Designing an antibody against an EthD family reductase

A glutamate stands out from a helix of our target, an EthD family reductase, with an antibody loop gathered around its carboxylate. The site runs along that helix and onto neighbouring loops and strands. Our binder is an antibody Fv, numbered sequentially along each chain.

Target: MNSLIVKYKKPDSVDDFMTAYQESHLPKVQQLKGLVSATYYLLDSDEDEFLMCIASFETSEALESALGSDIGQALAAEAEQLATRGLSISTATTYEVLK

Starting design: VH: EVQLVESGGGLVKPGGSLKLSCTASGFTFSDYIMSWVRQTPEKRLEWVAFILLSGSFKYYPDTVKGRFTISRDNAENTLYLQMSSLKSEDTAIYYCARKDDDGIQYWGLGTTLTVSS VL: DIQMTQSPSSLSASLGGRVTITCKASQDVRNYLAWYQHKPGKGPRLLIHYANNLLPGIPSRFSGSGSGRDYSFSISNLEPEDVATYYCLQSYGPKSFGAGTKLELK

The predicted pose of the binder on its target:
Amino acid sequence: MNSLIVKYKKPDSVDDFMTAYQESHLPKVQQLKGLVSATYYLLDSDEDEFLMCIASFETSEALESALGSDIGQALAAEAEQLATRGLSISTATTYEVLK
Amino acid sequence: EVQLVESGGGLVKPGGSLKLSCTASGFTFSDYIMSWVRQTPEKRLEWVAFILLSGSFKYYPDTVKGRFTISRDNAENTLYLQMSSLKSEDTAIYYCARKDDDGIQYWGLGTTLTVSS
Amino acid sequence: DIQMTQSPSSLSASLGGRVTITCKASQDVRNYLAWYQHKPGKGPRLLIHYANNLLPGIPSRFSGSGSGRDYSFSISNLEPEDVATYYCLQSYGPKSFGAGTKLELK
Repeated sequence: MNSLIVKYKKPDSVDDFMTAYQESHLPKVQQLKGLVSATYYLLDSDEDEFLMCIASFETSEALESALGSDIGQALAAEAEQLATRGLSISTATTYEVLK
Repeated sequence: EVQLVESGGGLVKPGGSLKLSCTASGFTFSDYIMSWVRQTPEKRLEWVAFILLSGSFKYYPDTVKGRFTISRDNAENTLYLQMSSLKSEDTAIYYCARKDDDGIQYWGLGTTLTVSS
Repeated sequence: DIQMTQSPSSLSASLGGRVTITCKASQDVRNYLAWYQHKPGKGPRLLIHYANNLLPGIPSRFSGSGSGRDYSFSISNLEPEDVATYYCLQSYGPKSFGAGTKLELK
């Protein structure tokens, strides 16, 4: 299983971020072709990071196809606009510890 | 008025390299996803690459992955396509395109790449 | 990936007439289907997005319909400026175009 990991630094306005994230961003995530699961985490560390989203796909090919779609492109552009203080995007291979 | 002007096309031998440029005007360049699309001699349209607003993310189909690199200079309002290891099947008219919410609404006039022995 | 089968490859029709072009996708594209007009020496022009939504400034004689895997594009009251090649594009997956339909006037 392959995952896309998006981490957001704390934005200039948390309220504006969460409104757009919940009302616009997350509904689009649910429409991604080949999406197996998606989970986001509100981070409460001293670090500058605020929110992390993990979107999982069965294969790297499914993940790449989702990124190339109009839904994927719209999500990526929206994420850059939501991330007023920045974001990072990475991919990972997912290994299950507990079934 | 939105304008996209491609340049840098030409004749290249197989295995060669070439860099295309696209100068944008009439809009805030850094606010838009930009793309390259090509038309083959058989009149098929093929998507080649896209790049996010800041250039932080780039995406390519398998046909060009590893050989082509899209990039942008937002200070100069310019989109680039660096092509290497060129093949005869890369012969095409290459269009610079701006992606809007409704799709690819603005296209340049294209620049022609010919890859021939 | 998603393949688009566009039919017919060419059309010849009379002024004032009506033509229909179809695209069939290899899988459901959830209405992420657009229609483009392309004339030699110009960039493609987006006519219809999301299967049936006309772009601002596009005449109402252009229309799109369909869902799932099966989509249609029609031009009524054909005019000389409609001579062009027309393409469908799916964007539910990585973008892929139909092979195109060349429209000529009789």

Every structure and every effect on binding here is computed, and none is measured. Each variant is made from the working design, the best so far, and compared with it.

Heavy-chain S56, in CDR-H2, hydrogen bonds to that glutamate, target E80. Would S56T be preferred over the starting design? No, the prediction favors neither. Threonine only grazes E80, so this particular hydrogen bond seems dispensable.

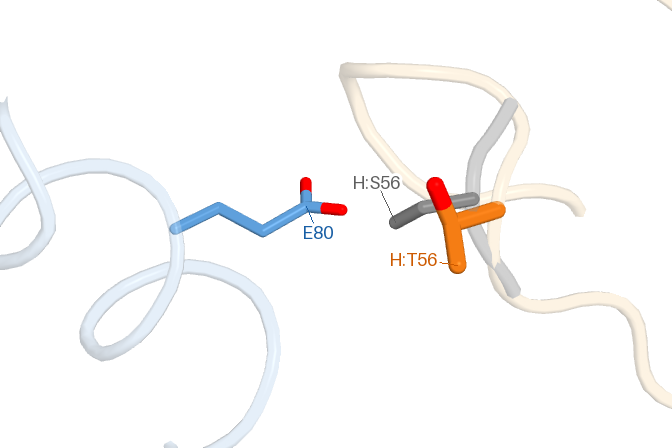
Heavy-chain S56T beside target E80, with the old side chain gray, the new one orange and the target's residues blue. Throughout, dashed lines are the polar contacts of just the one model drawn; the text counts only contacts that most of the models share.

Heavy-chain L53 gives target E80 a backbone hydrogen bond, while heavy-chain Y59 lies against target E64, L67 and G68 and bonds to the E64 backbone. Does L53R+Y59K weaken or strengthen the association? It is predicted to weaken it greatly. The model cannot place this variant reliably. Positive charges near glutamates may not repay the loss of a leucine and a ring, but we cannot divide the blame.

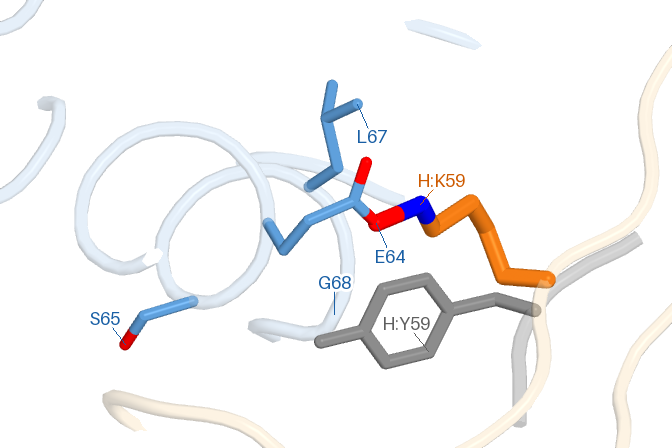
Heavy-chain Y59K with target E64, S65, L67 and G68.

Heavy-chain S54 also hydrogen bonds to target E80. Is binding worse or better with S54R? Neither, by the calculation. Arginine rests against E80 and forms hydrogen bonds involving the backbone, but no salt bridge. Apparently one adequate arrangement replaces another.

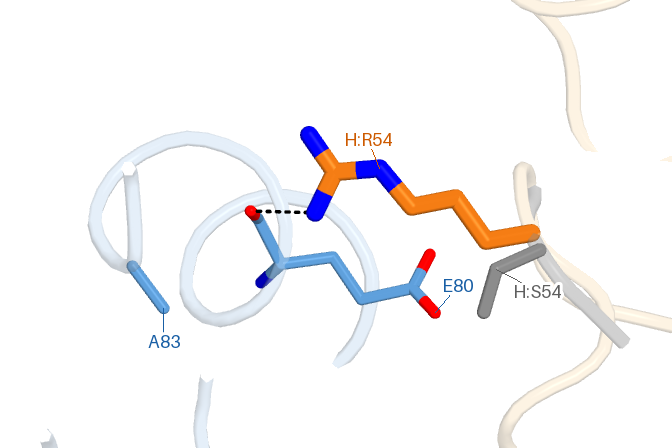
Heavy-chain S54R with target E80 and A83.

Heavy-chain F57 touches target L67, and light-chain Y92, in CDR-L3, touches target K33 and I71. Would F57S+Y92T engage the target better than the working design? No, its predicted binding is far worse, and its position is uncertain. Two rings give way to small polar groups, which probably sacrifices nonpolar contact, though either mutation could be responsible.

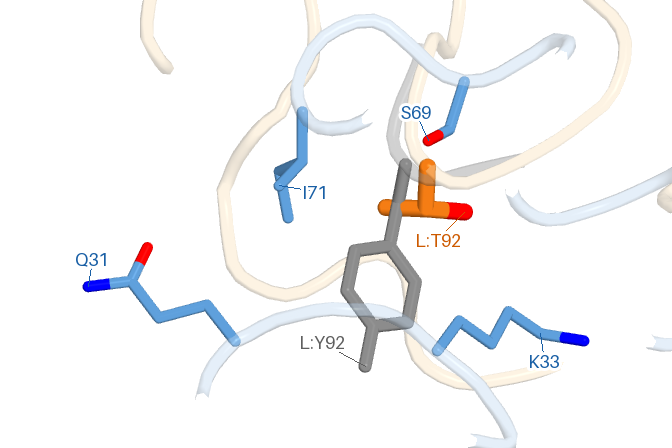
Light-chain Y92T, laid onto the earlier design's pose, with target Q31, K33, S69 and I71.

Heavy-chain I33, in CDR-H1, sits against target Q73 and A77. Does I33F loosen or tighten the association? The model expects it to loosen greatly and finds no convincing arrangement for the complex. A rigid ring may need more room than the face of this helix allows.

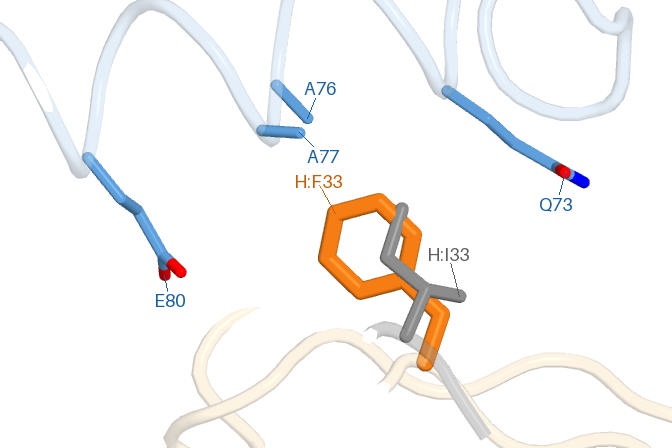
Heavy-chain I33F with target Q73, A76, A77 and E80.

Return to heavy-chain F57 and its contact with target L67. Is binding worse or better with F57V alone? Worse, in the prediction, and the geometry is too uncertain to read contacts from. Valine is still hydrophobic, so the ring's reach or breadth probably matters, which would fit the earlier serine variant too.

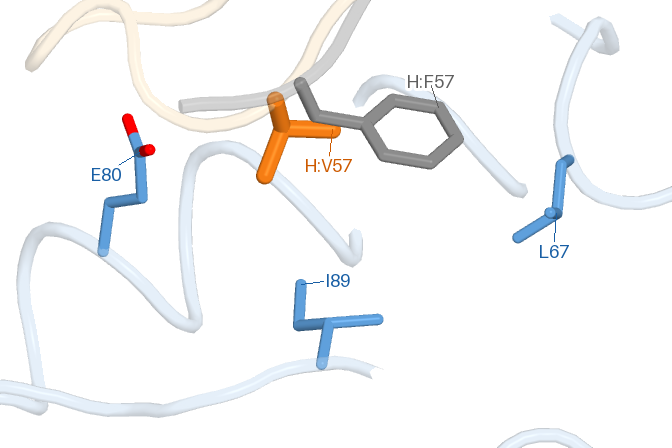
Heavy-chain F57V with target L67, E80 and I89.

Light-chain G93 only brushes target S65, G68 and S69. Would G93Q be preferred? No, the working design is predicted to bind far better, and the variant has no dependable placement. Glycine may allow a close approach or a backbone turn that glutamine cannot.

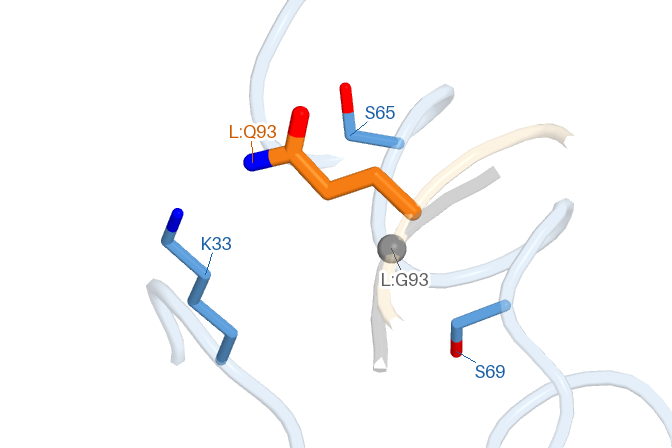
Light-chain G93Q with target K33, S65 and S69.

Heavy-chain L52 leans on target A76 and E80. Does L52S weaken or strengthen the association? It strengthens the modelled association greatly. Serine hydrogen bonds to E80, and around it heavy-chain G55 adds a backbone bond and heavy-chain L53 settles against the glutamate, although heavy-chain S56 loses a hydrogen bond. A small donor probably lets the loop close around a carboxylate that leucine could only crowd. We carry L52S forward.

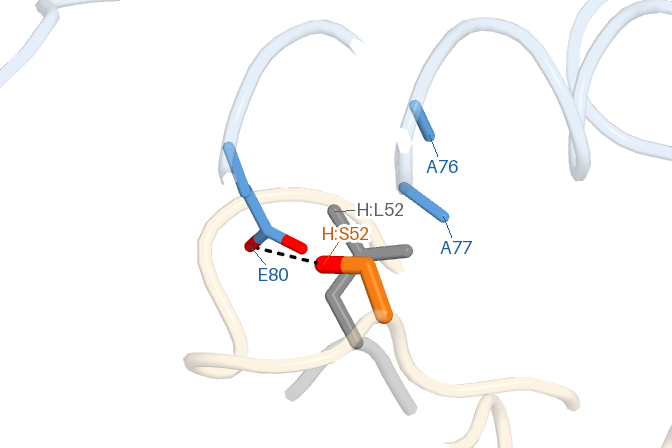
Heavy-chain L52S with target A76, A77 and E80.

Heavy-chain L53 now covers target A77, E80 and Q81, besides its backbone bond to E80. Is binding worse or better with L53A? Much worse, the model says. Alanine keeps the backbone bond but loses the packing, and heavy-chain G55 and S56 lose their backbone bonds to E80. Leucine seems both to cover the helix and to steady the loop.

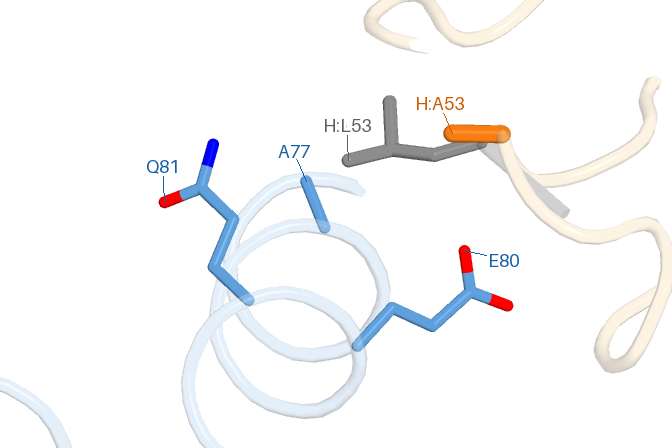
Heavy-chain L53A with target A77, E80 and Q81.

Light-chain S91 rests on target D70, with one hydrogen bond between their backbones and another besides. Would S91H be favored over the working design? No, its computed binding is far worse. Histidine keeps those contacts, but light-chain Y32 comes away from target D70 and I71. The larger side chain likely disturbs its neighbour.

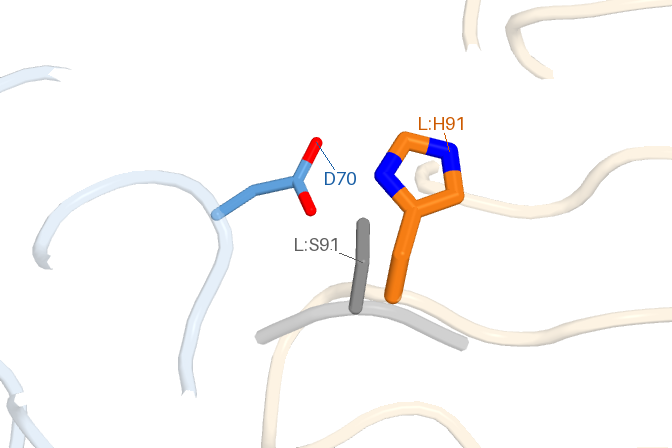
Light-chain S91H beside target D70.

Heavy-chain S52 hydrogen bonds to target E80. Does S52Y weaken or strengthen the association? A large weakening is predicted. Tyrosine reaches the backbone of target L67 and lies on Q73 and A76, but the bonds to E80 from this position and from heavy-chain L53 disappear. As with leucine, bulk here seems to spoil the fit around the glutamate.

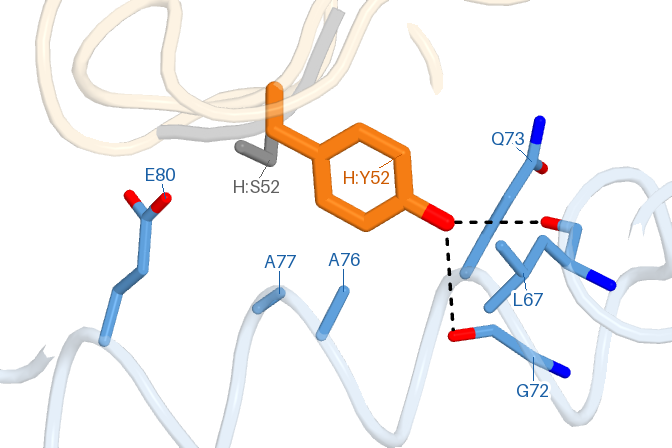
Heavy-chain S52Y with target L67, G72, Q73, A76, A77 and E80.

Consider light-chain S91 again, with its hydrogen bonds and packing at target D70. Is binding worse or better with S91G? Neither; the prediction is about unchanged. Only the bond between backbones remains, suggesting that the hydroxyl contributes little and that histidine's trouble was its size.

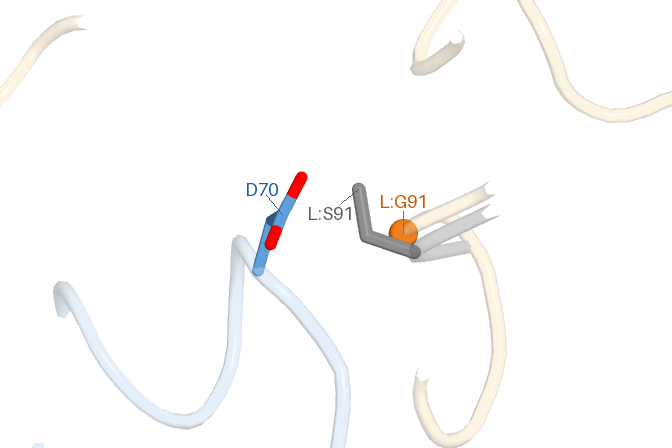
Light-chain S91G beside target D70.

Heavy-chain S56 now touches target E80 and bonds to it through the backbone. Would S56Y be preferred? No, the two are expected to bind about equally. Tyrosine extends to target L87 and I89 on a strand, while heavy-chain S54 loses a hydrogen bond to E80. The gain and loss may cancel.

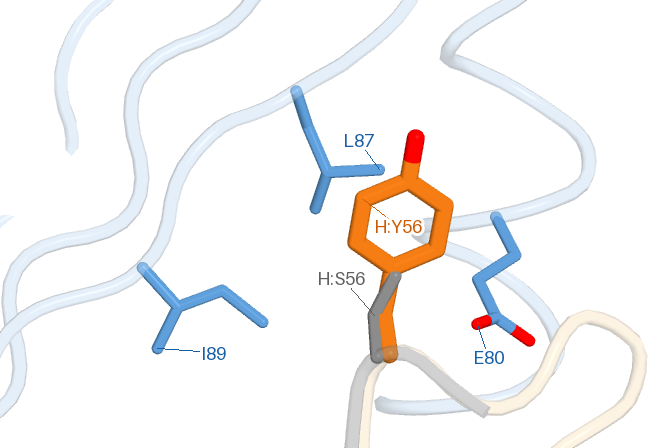
Heavy-chain S56Y with target E80, L87 and I89.

Light-chain P94 sits against target S65 and G68. Does P94A weaken or strengthen the association? It strengthens it, in the model. Alanine's backbone hydrogen bonds to both the backbone and the side chain of S65. Proline has no amide hydrogen to donate, so supplying one plausibly explains the gain. The working design now carries heavy-chain L52S and light-chain P94A.

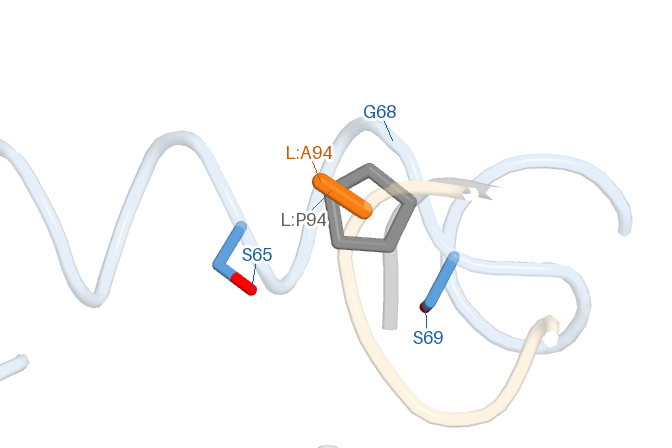
Light-chain P94A with target S65, G68 and S69.

Light-chain S91 still hydrogen bonds to the acidic target D70. Is binding worse or better with S91K? The computed binding is worse. Lysine does form a salt bridge with D70, but light-chain Y32 loses its contact with that aspartate, as it did with histidine. Staying small appears to matter more here than matching the charge.

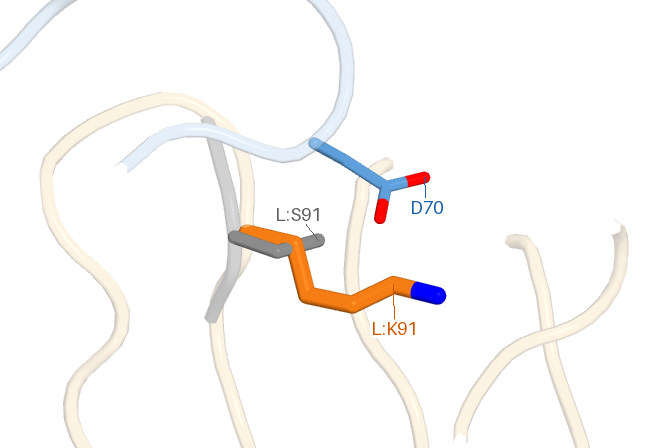
Light-chain S91K beside target D70.

Heavy-chain S56 touches and hydrogen bonds to target E80, while light-chain K95 has a salt bridge to target D70 and a hydrogen bond to Q73. Would S56T+K95F be preferred over the working design? Yes, it is predicted to bind better. Threonine keeps the backbone bond to E80 and touches target I89, phenylalanine lies on target S69 and D70, and heavy-chain F50 gains contact with target G68. Packing may be worth more here than a salt bridge that must compete with water. S56T alone made little difference earlier, which hints at K95F, but the surrounding design has since changed, so the credit stays with the pair. We keep both.

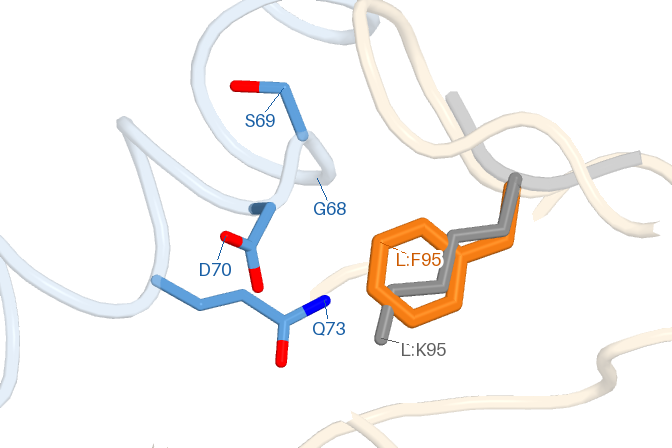
Light-chain K95F with target G68, S69, D70 and Q73.

Heavy-chain G55 gives target E80 a backbone bond, and light-chain Y92 lies against target K33 and I71. Does G55N+Y92K weaken or strengthen the association? The prediction is that it weakens it. Asparagine makes no lasting contact, heavy-chain T56 loses its backbone bond to E80, and the new lysine touches K33 but leaves I71. A reshaped loop, lost packing or neighbouring positive charges could each contribute.

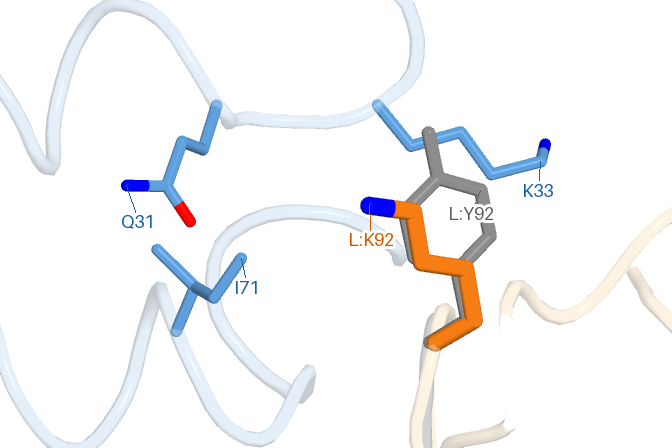
Light-chain Y92K with target Q31, K33 and I71.

Light-chain F95 rests on target S69 and D70. Is binding worse or better with F95W? Worse, as modelled. Tryptophan hydrogen bonds to D70 and touches target Q73, but heavy-chain F50 and F57 both lose contact with target L67. The larger ring may shift the antibody enough to cost that hydrophobic packing.

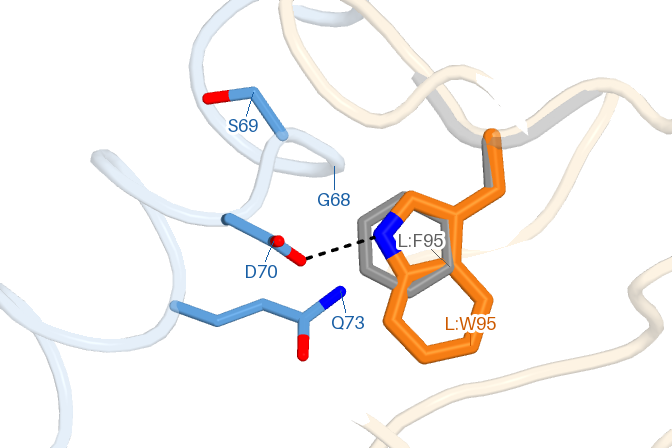
Light-chain F95W with target G68, S69, D70 and Q73.

The best design overall therefore carries heavy-chain L52S+S56T and light-chain P94A+K95F. It is predicted to bind far better than the starting design, and the model is confident of its interface.

Final design: VH: EVQLVESGGGLVKPGGSLKLSCTASGFTFSDYIMSWVRQTPEKRLEWVAFISLSGTFKYYPDTVKGRFTISRDNAENTLYLQMSSLKSEDTAIYYCARKDDDGIQYWGLGTTLTVSS VL: DIQMTQSPSSLSASLGGRVTITCKASQDVRNYLAWYQHKPGKGPRLLIHYANNLLPGIPSRFSGSGSGRDYSFSISNLEPEDVATYYCLQSYGAFSFGAGTKLELK

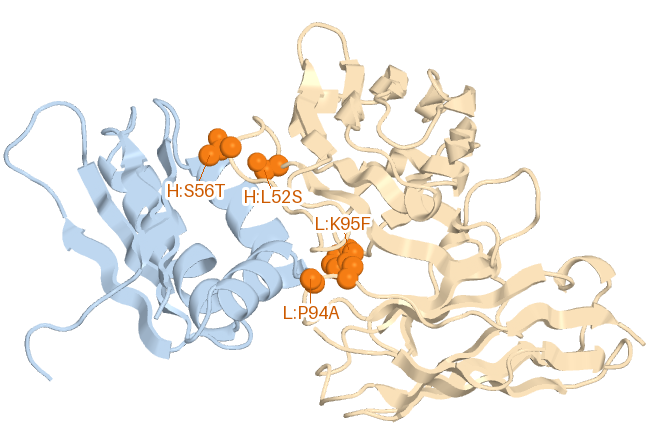
The whole final complex, with the target pale blue, the binder pale orange and the side chains that differ from the start as orange spheres.

So what does this target want? The predictions favor surrounding target E80 with hydrogen bonds from heavy-chain positions 52 to 56, with a small hydroxyl at 52, leucine at 53 to cover target A77 and Q81, and probably glycine at 55. Positions 54 and 56 tolerate larger residues. Nearby, they favor isoleucine over phenylalanine at heavy-chain 33, and a ring at heavy-chain 57, which in the final design reaches a hydrophobic patch including target V6, L67, L87 and I89.

Along target S65 to I71, the predictions favor a close-fitting CDR-L3: a small residue at light-chain 91 whose backbone bonds to target D70, glycine at 93, a backbone donor at 94 for target S65, and phenylalanine over tryptophan at 95. Light-chain Y32 and Y92 cover target I71, though Y92 was only ever changed alongside another residue.

The predictions count against bulk at heavy-chain 33 and 52 or light-chain 91 and 93, and against trimming heavy-chain L53 or F57. Acidic as the site is, no variant that adds a positive charge improves predicted binding; close fit and well-placed hydrogen bonds appear to matter more.